# Minibinder mutations against a Frankia NUDIX hydrolase

The target is a NUDIX hydrolase from an unclassified Frankia.

Target sequence: MTVSRCAGGSRRSPTSWRRPGRAGDRMVMAGRQQCERKMCGSGGASVAGQQSGDSVRLAARVVLLHTSGAVLLQLHGGPHEPHWACPGGGIEPGEDPLAAARRELLEETGRDDEPGDQLWEWRHRFFFAGEPVTQHETYFLARTASRHVPRHLPDPEDGIVLRAWLTTGEIRRLAEPVWPPDLPDLVDRLG

Starting binder sequence: KITLEIGFADDGKPAVESVYVTSDDEELLKEVQEIVKEGRKNDLTPTEVIKKFVKLIKKALKKEQ

In silico complex, binder last:
């Protein structure tokens, strides 16, 4: 269990971290993904047209933007189809998207930043265990001057295996896909 | 299982804020330390360091299967 500090000279909050075994309530994505950006208000397709039977999942995420221009991202997925995403997760019944974003940020990172403006919505489709899933994500902005992350990454059973603060330039250089794919452009427009 | 938290110091240099191992695989800890050492010695960018950690994580997950 003993772990030596690996960084030279930089002051960080080294903390003892335990990984409790927990069943996550967040979807762990695997498979092919079809991405499209869309407006608020899902379901423009009418029920009069025949629906495929996609499960629809609602999620909320926080673009946590540091004064350096870096955004906090987490690598999801197993070794086969990993992807980077902002902190966030599923919206619970009766929970509005802003409340879900606040809750998920606190749960995943231990941070209590108050999310502010809604930035965009992103709807995408992927296959989970052979079944098509449509996920509708709502994104909120939180600005910070601190990169301190009080809570270590949750159990890898939830599929989050790496966390990093990345500038938009660094995001463009990532090998694994980023959610949404145009995240660095979107963040650049925030200033 | 192994999980890494990677932050960058306010001066932009890569920093590994904490490394915790939830398995008895001490070789993974040595590999983590070597990646950090290599990143400093060769002035690797944050993305280059992340690429090395992702390779290590993928290897570690494969062994646990």
């Amino acid at each position: 269990m003993t772990v030596s500090r690996c960084a030279g000279g930089s002051r960080r909050s080294p903390t003892s971290w335990r990984r409790p075994g927990r069943a996550g309530d967040r979807m762990v994505m695997a498979g092919r993904q079809q991405c499209e950006r869309k407006m608020c208000g899902s379901g423009g397709a009418s029920v009069a047209g025949q629906q495929s039977g996609d499960s629809v999942r609602l999620a909320a995420r926080v673009v946590l933007l540091h004064t350096s221009g870096a955004v906090l991202l987490q690598l999801h997925g197993g070794p086969h189809e990993p992807h980077w995403a902002c902190p966030g997760g599923g919206i619970e019944p009766g929970e509005d998207p802003l409340a879900a974003a606040r809750r998920e940020l606190l749960e995943e990172t231990g941070r209590d930043d108050e999310p502010g403006d809604q930035l965009w919505e992103w709807r995408h489709r992927f296959f989970f265990a052979g079944e098509p899933v449509t996920q509708h994500e709502t994104y909120f902005l939180a600005r910070t001057a601190s990169r301190h992350v009080p809570r270590h990454l949750p159990d890898p059973e939830d599929g989050i295996v790496l966390r990093a603060w990345l500038t938009t330039g660094e995001i463009r250089r990532l090998a694994e896909p980023v959610w949404p794919p145009d995240l660095p452009d979107l963040v650049d427009r925030l200033g | 299982k192994i999980t890494l938290e990677i932050g960058f110091a306010d001066d932009g240099k890569p920093a590994v804020e904490s490394v915790y191992v939830t398995s008895d695989d001490e070789e993974l800890l040595k590999e983590v330390q070597e990646i950090v050492k290599e990143g400093r010695k060769n002035d690797l960018t944050p993305t280059e360091v992340i690429k090395k950690f992702v390779k290590l994580i993928k290897k570690a997950l494969k062994k646990e299967q």

Every structure here, and every gain, loss or tie in binding, is a computational estimate rather than a measurement.

## The binder's strands and helices

The first candidate combines the binder mutations Ile6 to Val and Arg40 to Tyr, which are predicted to help binding greatly. On the first strand, Val6 keeps the backbone hydrogen bond to target Arg163 but gives up packing against target Leu162. Neither side chain at helix position 40 steadily touches the target. The pose shifts, and the contacts leave the gain unexplained. Both mutations carry forward.

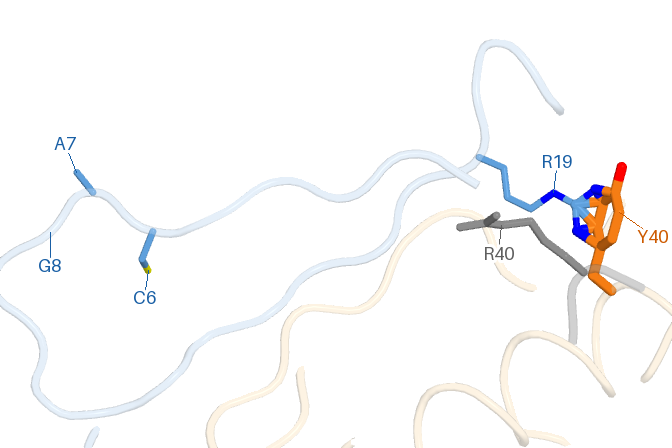
Arg40 to Tyr near target Arg19, with the old side chain gray, the new one orange and target residues blue. The close-ups each come from a single predicted structure, whose polar contacts are dashed; a bond that most other predictions lack is treated as absent in the text.

For the Ser18 to Arg and Lys58 to His variant, predicted affinity declines steeply from the best design so far. No reliable pose emerges. Ser18, on the second strand, has no lasting target contact, while Lys58, on the second helix, forms a salt bridge with target Glu176. Losing that bridge or adding positive charge near target arginines could each be responsible.

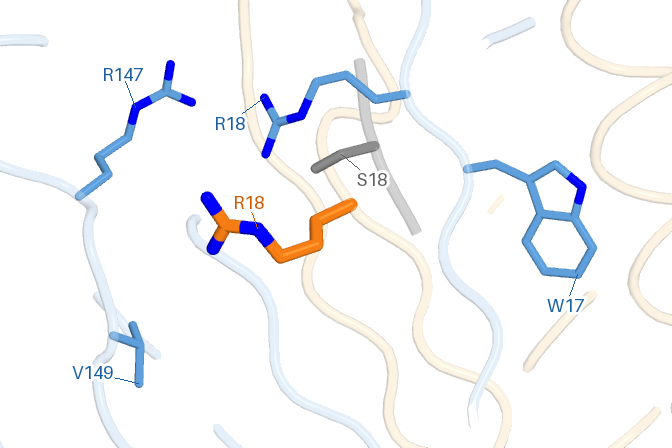
Ser18 to Arg, overlaid on the earlier pose, near target Trp17, Arg18 and Arg147.

Under Tyr40 to Ala and Ile50 to Gly, modelled affinity moves sharply downward. The complex cannot be placed with confidence. Tyr40 has no steady partner, but Ile50 packs against target Trp84 and Leu162. Glycine removes that hydrophobic side chain and may weaken the second helix, though the alanine could also contribute.

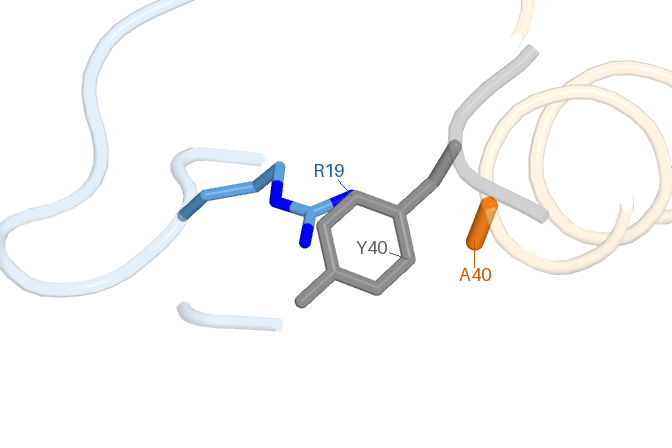
Tyr40 to Ala, overlaid on the earlier pose, near target Arg19.

The Tyr20 to Val variant shows much poorer predicted binding. Tyr20 rests against target His152 from the second strand, and with valine the pose becomes uncertain. A short, wholly nonpolar side chain may offer too little to this polar surface.

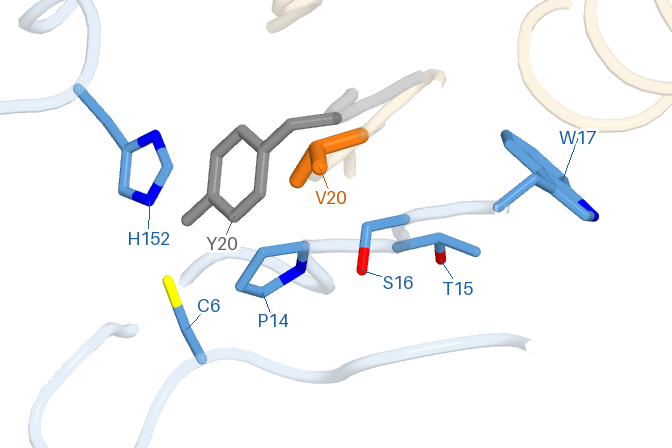
Tyr20 to Val, overlaid on the earlier pose, near target Pro14, Ser16 and His152.

## Around the target's Ile160 to Arg163

For Thr3 to Phe, the computed verdict is beneficial. Thr3, on the first strand, touches target Pro156 and Val161. In a shifted pose, Phe3 lies against target Pro154, Ile160, Val161, Leu162 and Arg163, so its ring probably covers this largely hydrophobic patch more fully. Phe3 joins the best design so far.

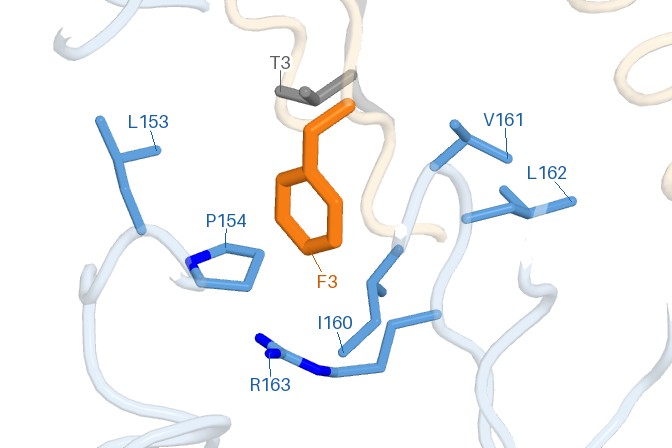
Thr3 to Phe, with the old binder overlaid on the new pose, among target Pro154, Ile160, Val161 and Leu162.

## The first helix

Leu29 to Met is predicted neither to help nor to hurt binding. Leu29 packs against target Trp17, whereas methionine finds no stable partner as the pose shifts. That contact appears dispensable here, and leucine stays.

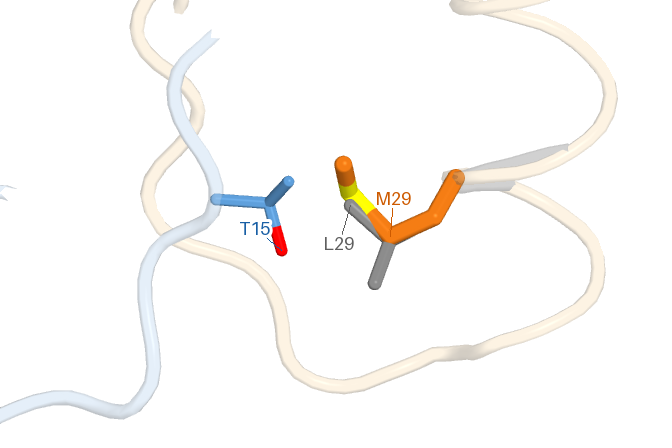
Leu29 to Met, with the old binder overlaid on the new pose, near target Thr15.

## The first strand and second helix

For the Phe3 to Trp and Lys13 to Ala variant, expected affinity declines heavily. Trp3 trades the phenylalanine's broad contacts for target Leu153 alone. Loop residue Lys13 has no steady contact, and alanine only grazes target Arg147. The larger ring may fit the patch badly, although neither mutation is tested alone.

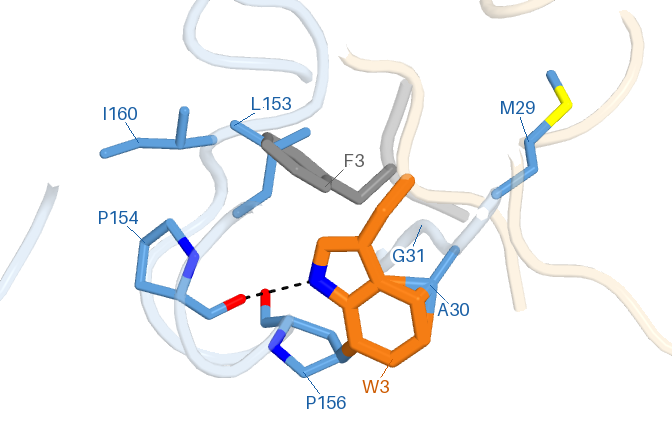
Phe3 to Trp, with the old binder overlaid on the new pose, near target Leu153, Pro154 and Ile160.

Under Pro46 to Tyr, predicted affinity moves downward. Like proline, tyrosine packs against target Glu170, and it adds contact with target Leu166 and a hydrogen bond to the backbone of target Trp165. However, binder Thr47 loses its hydrogen bond to the Glu170 backbone, and binder Ile50 leaves target Leu162. The bulky ring seems to displace the second helix at a net cost.

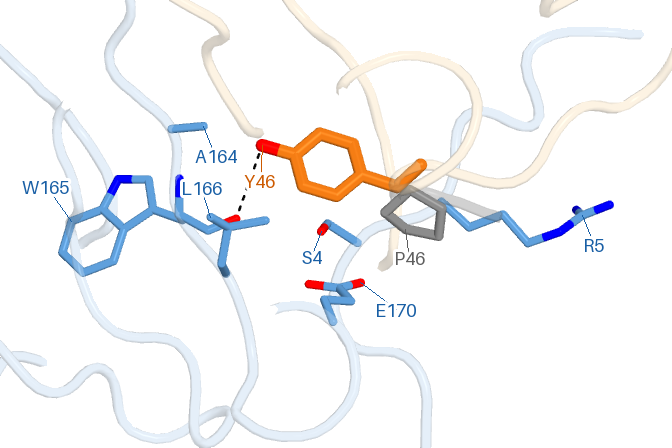
Pro46 to Tyr beside target Trp165, Leu166 and Glu170.

The variant with Ile2 to Glu, Phe3 to Met and Leu29 to Tyr shows far poorer computed binding. It yields no trustworthy pose. Ile2 only brushes target Ile160 and Val161, and Leu29's contact has already looked dispensable. Losing the Phe3 ring is thus a plausible cause, but the three effects cannot be separated.

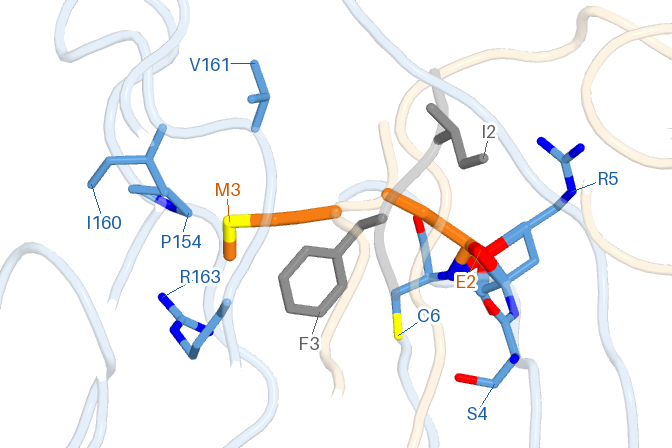
Ile2 to Glu and Phe3 to Met near target Pro154, Ile160 and Val161.

## The second strand

For Tyr20 to Asp, Thr22 to Tyr and Ser23 to Thr together, the modelled verdict is beneficial. Where Tyr20 now leans on target Arg151, Asp20 forms salt bridges with target Arg18 and Arg151, hydrogen bonds to target Ser16 and touches target Pro14. Tyr22 keeps threonine's contact with target Leu153 and adds target Arg12, Ser13 and Pro14. Loop position 23 stays clear of the target. Charge pairing and wider packing may both help, and all three mutations carry forward.

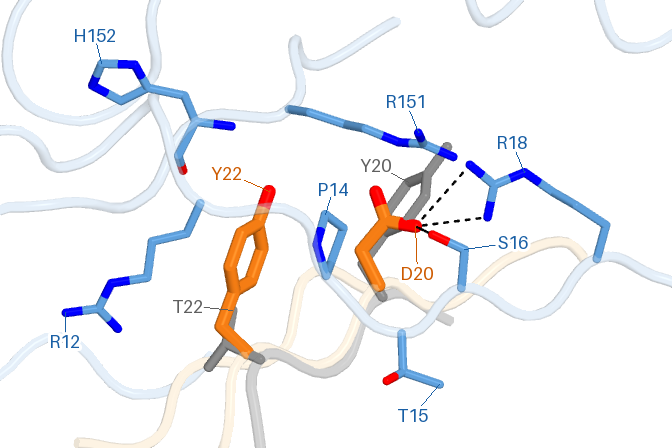
Tyr20 to Asp and Thr22 to Tyr among target Arg12, Pro14, Ser16, Arg18 and Arg151.

## Positions facing the target's strands and helix

Phe3 to Asp is predicted to hurt binding severely. Aspartate forms a salt bridge with target Arg163 but abandons the ring's hydrophobic contacts, and binder Leu4 loses its backbone hydrogen bond to target Val161. This single mutation suggests that a charge pair cannot replace nonpolar packing here.

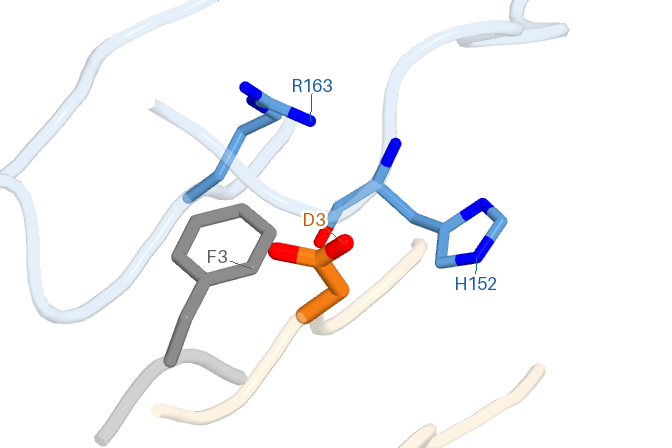
Phe3 to Asp, with the old binder overlaid on the new pose, near target His152 and Arg163.

For the Phe3 to Glu and Ile57 to Leu variant, computed affinity declines sharply. Glu3 merely skims target Leu153 through Pro156 and Val161. On the second helix, Leu57 keeps target Leu162 and exchanges target Val161 for Ile160. Given the aspartate result, the acid at position 3 is the likelier cause.

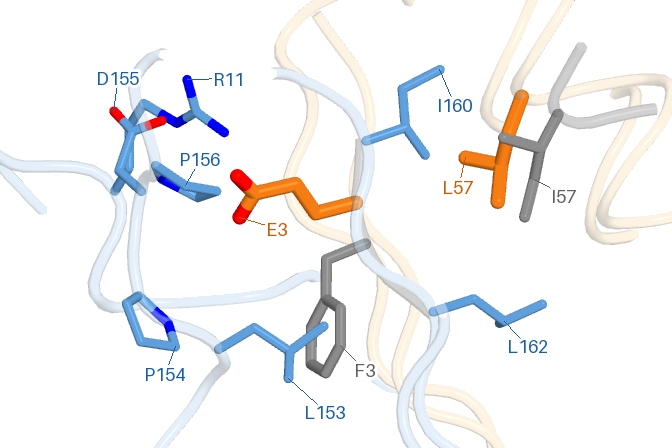
Phe3 to Glu and Ile57 to Leu near target Pro154, Pro156, Ile160 and Leu162.

Under Val6 to Gln and Thr47 to Val, expected affinity moves far downward. Gln6 loses the backbone hydrogen bond to target Arg163, hardly touching it or target Ala164. Val47 packs against target Glu170 and Arg173 but lacks threonine's hydrogen bond to the Glu170 backbone. The pose shifts, and binder Asp20 loses its salt bridge to target Arg18. Disturbed strand pairing may explain the drop.

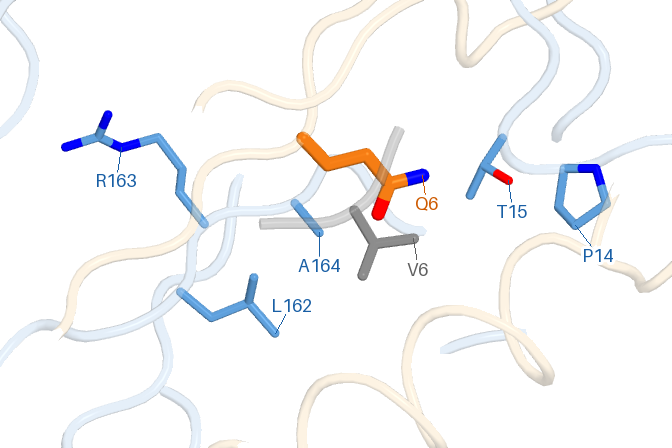
Val6 to Gln beside target Leu162, Arg163 and Ala164.

The Ala9 to Thr and Thr47 to Val variant shows better predicted binding. Loop residue Ala9 only grazes target Arg19 and Arg147, whereas Thr9 packs against Arg19, which also gains a salt bridge with binder Glu17. Val47 again trades its hydrogen bond for packing on target Glu170. Its presence here points to Gln6 as the previous candidate's problem, without showing which mutation helps now. Both join the best design so far.

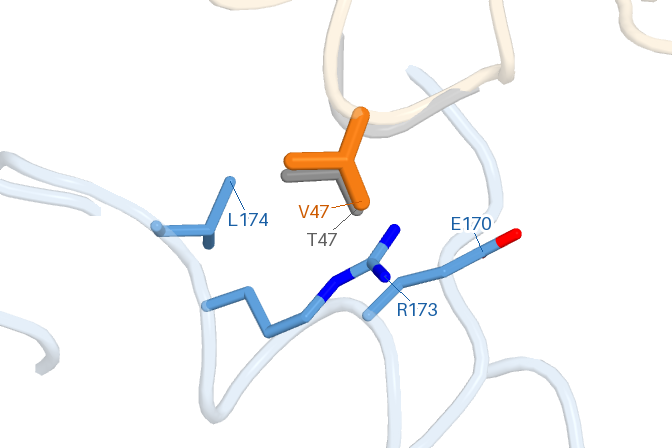
Thr47 to Val beside target Glu170, Arg173 and Leu174.

## The interface's edge and the second helix

For Asp24 to Asn, the computed verdict is inconsequential. The neutral amide loses this loop's salt bridge to target Arg12, perhaps at little cost because exposed charges are well solvated anyway. Aspartate stays.

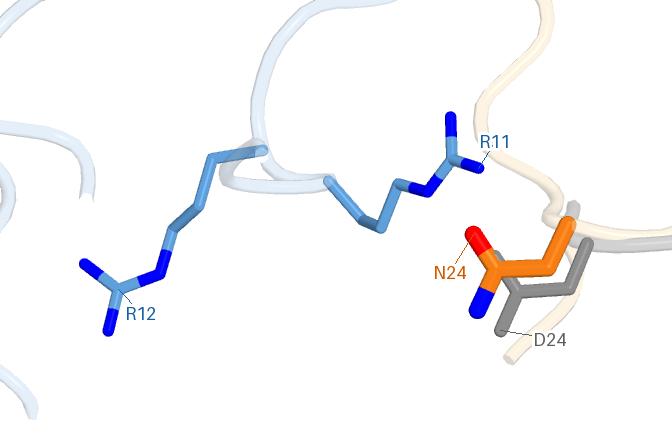
Asp24 to Asn near target Arg11 and Arg12.

Val21 to His and Val54 to Trp together are predicted to hurt binding greatly. His21 loses the second strand's backbone hydrogen bond to target Thr15. Trp54 keeps valine's contact with target Leu75, adds target Gly77, Pro82 and Val161, and hydrogen bonds to target Glu176. Yet the pose shifts, and the binder loses packing on target Trp17 and Arg19. Weaker strand pairing or crowding by tryptophan could be responsible.

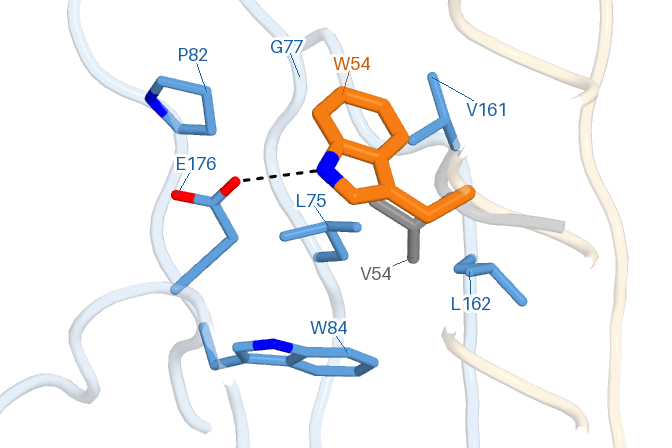
Val54 to Trp among target Leu75, Gly77, Pro82, Val161 and Glu176.

## What the target wants from a binder

The best design overall carries Thr3 to Phe, Ile6 to Val, Ala9 to Thr, Tyr20 to Asp, Thr22 to Tyr, Ser23 to Thr, Arg40 to Tyr and Thr47 to Val. Its interface is confidently modelled, and its predicted binding is far better than the starting binder's.

Final binder sequence: KIFLEVGFTDDGKPAVESVDVYTDDEELLKEVQEIVKEGYKNDLTPVEVIKKFVKLIKKALKKEQ

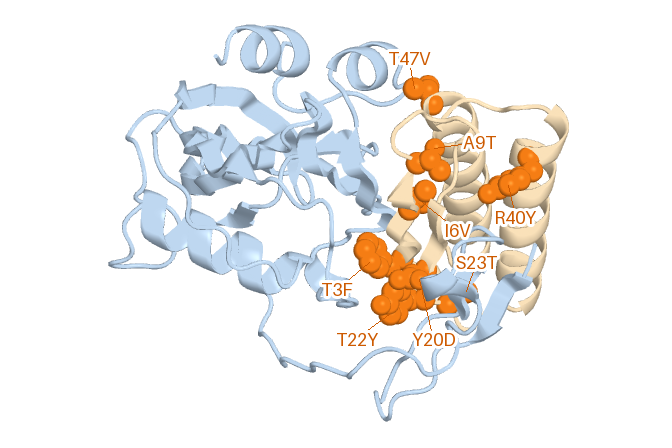
The final complex, with the target pale blue, the binder pale orange and side chains that differ from the start as orange spheres.

The predictions favor backbone pairing along two stretches: binder Leu4 and Val6 with target Val161 and Arg163, and binder Glu17, Val19 and Val21 with target Arg19, Trp17 and Thr15. The clearest side-chain preference is phenylalanine at binder position 3, on the hydrophobic patch around target Pro154, Ile160 and Leu162.

With less certainty about each residue's share, they favor acids at binder positions 17 and 20 facing target arginines, tyrosine at 22 against target Pro14, and threonine at 9 against target Arg19. On the second helix, they favor compact nonpolar residues at 46, 47, 50, 54 and 57, with Lys58 opposite target Glu176.

The predictions disfavor an acid at binder position 3, valine at 20 and tyrosine at 46. Polar replacements for Val6 and Val21, tryptophan at 3 or 54, and glycine at 50 also look risky, though each appears only alongside another mutation. Extra contacts seem to offer little when they displace the rest of the interface.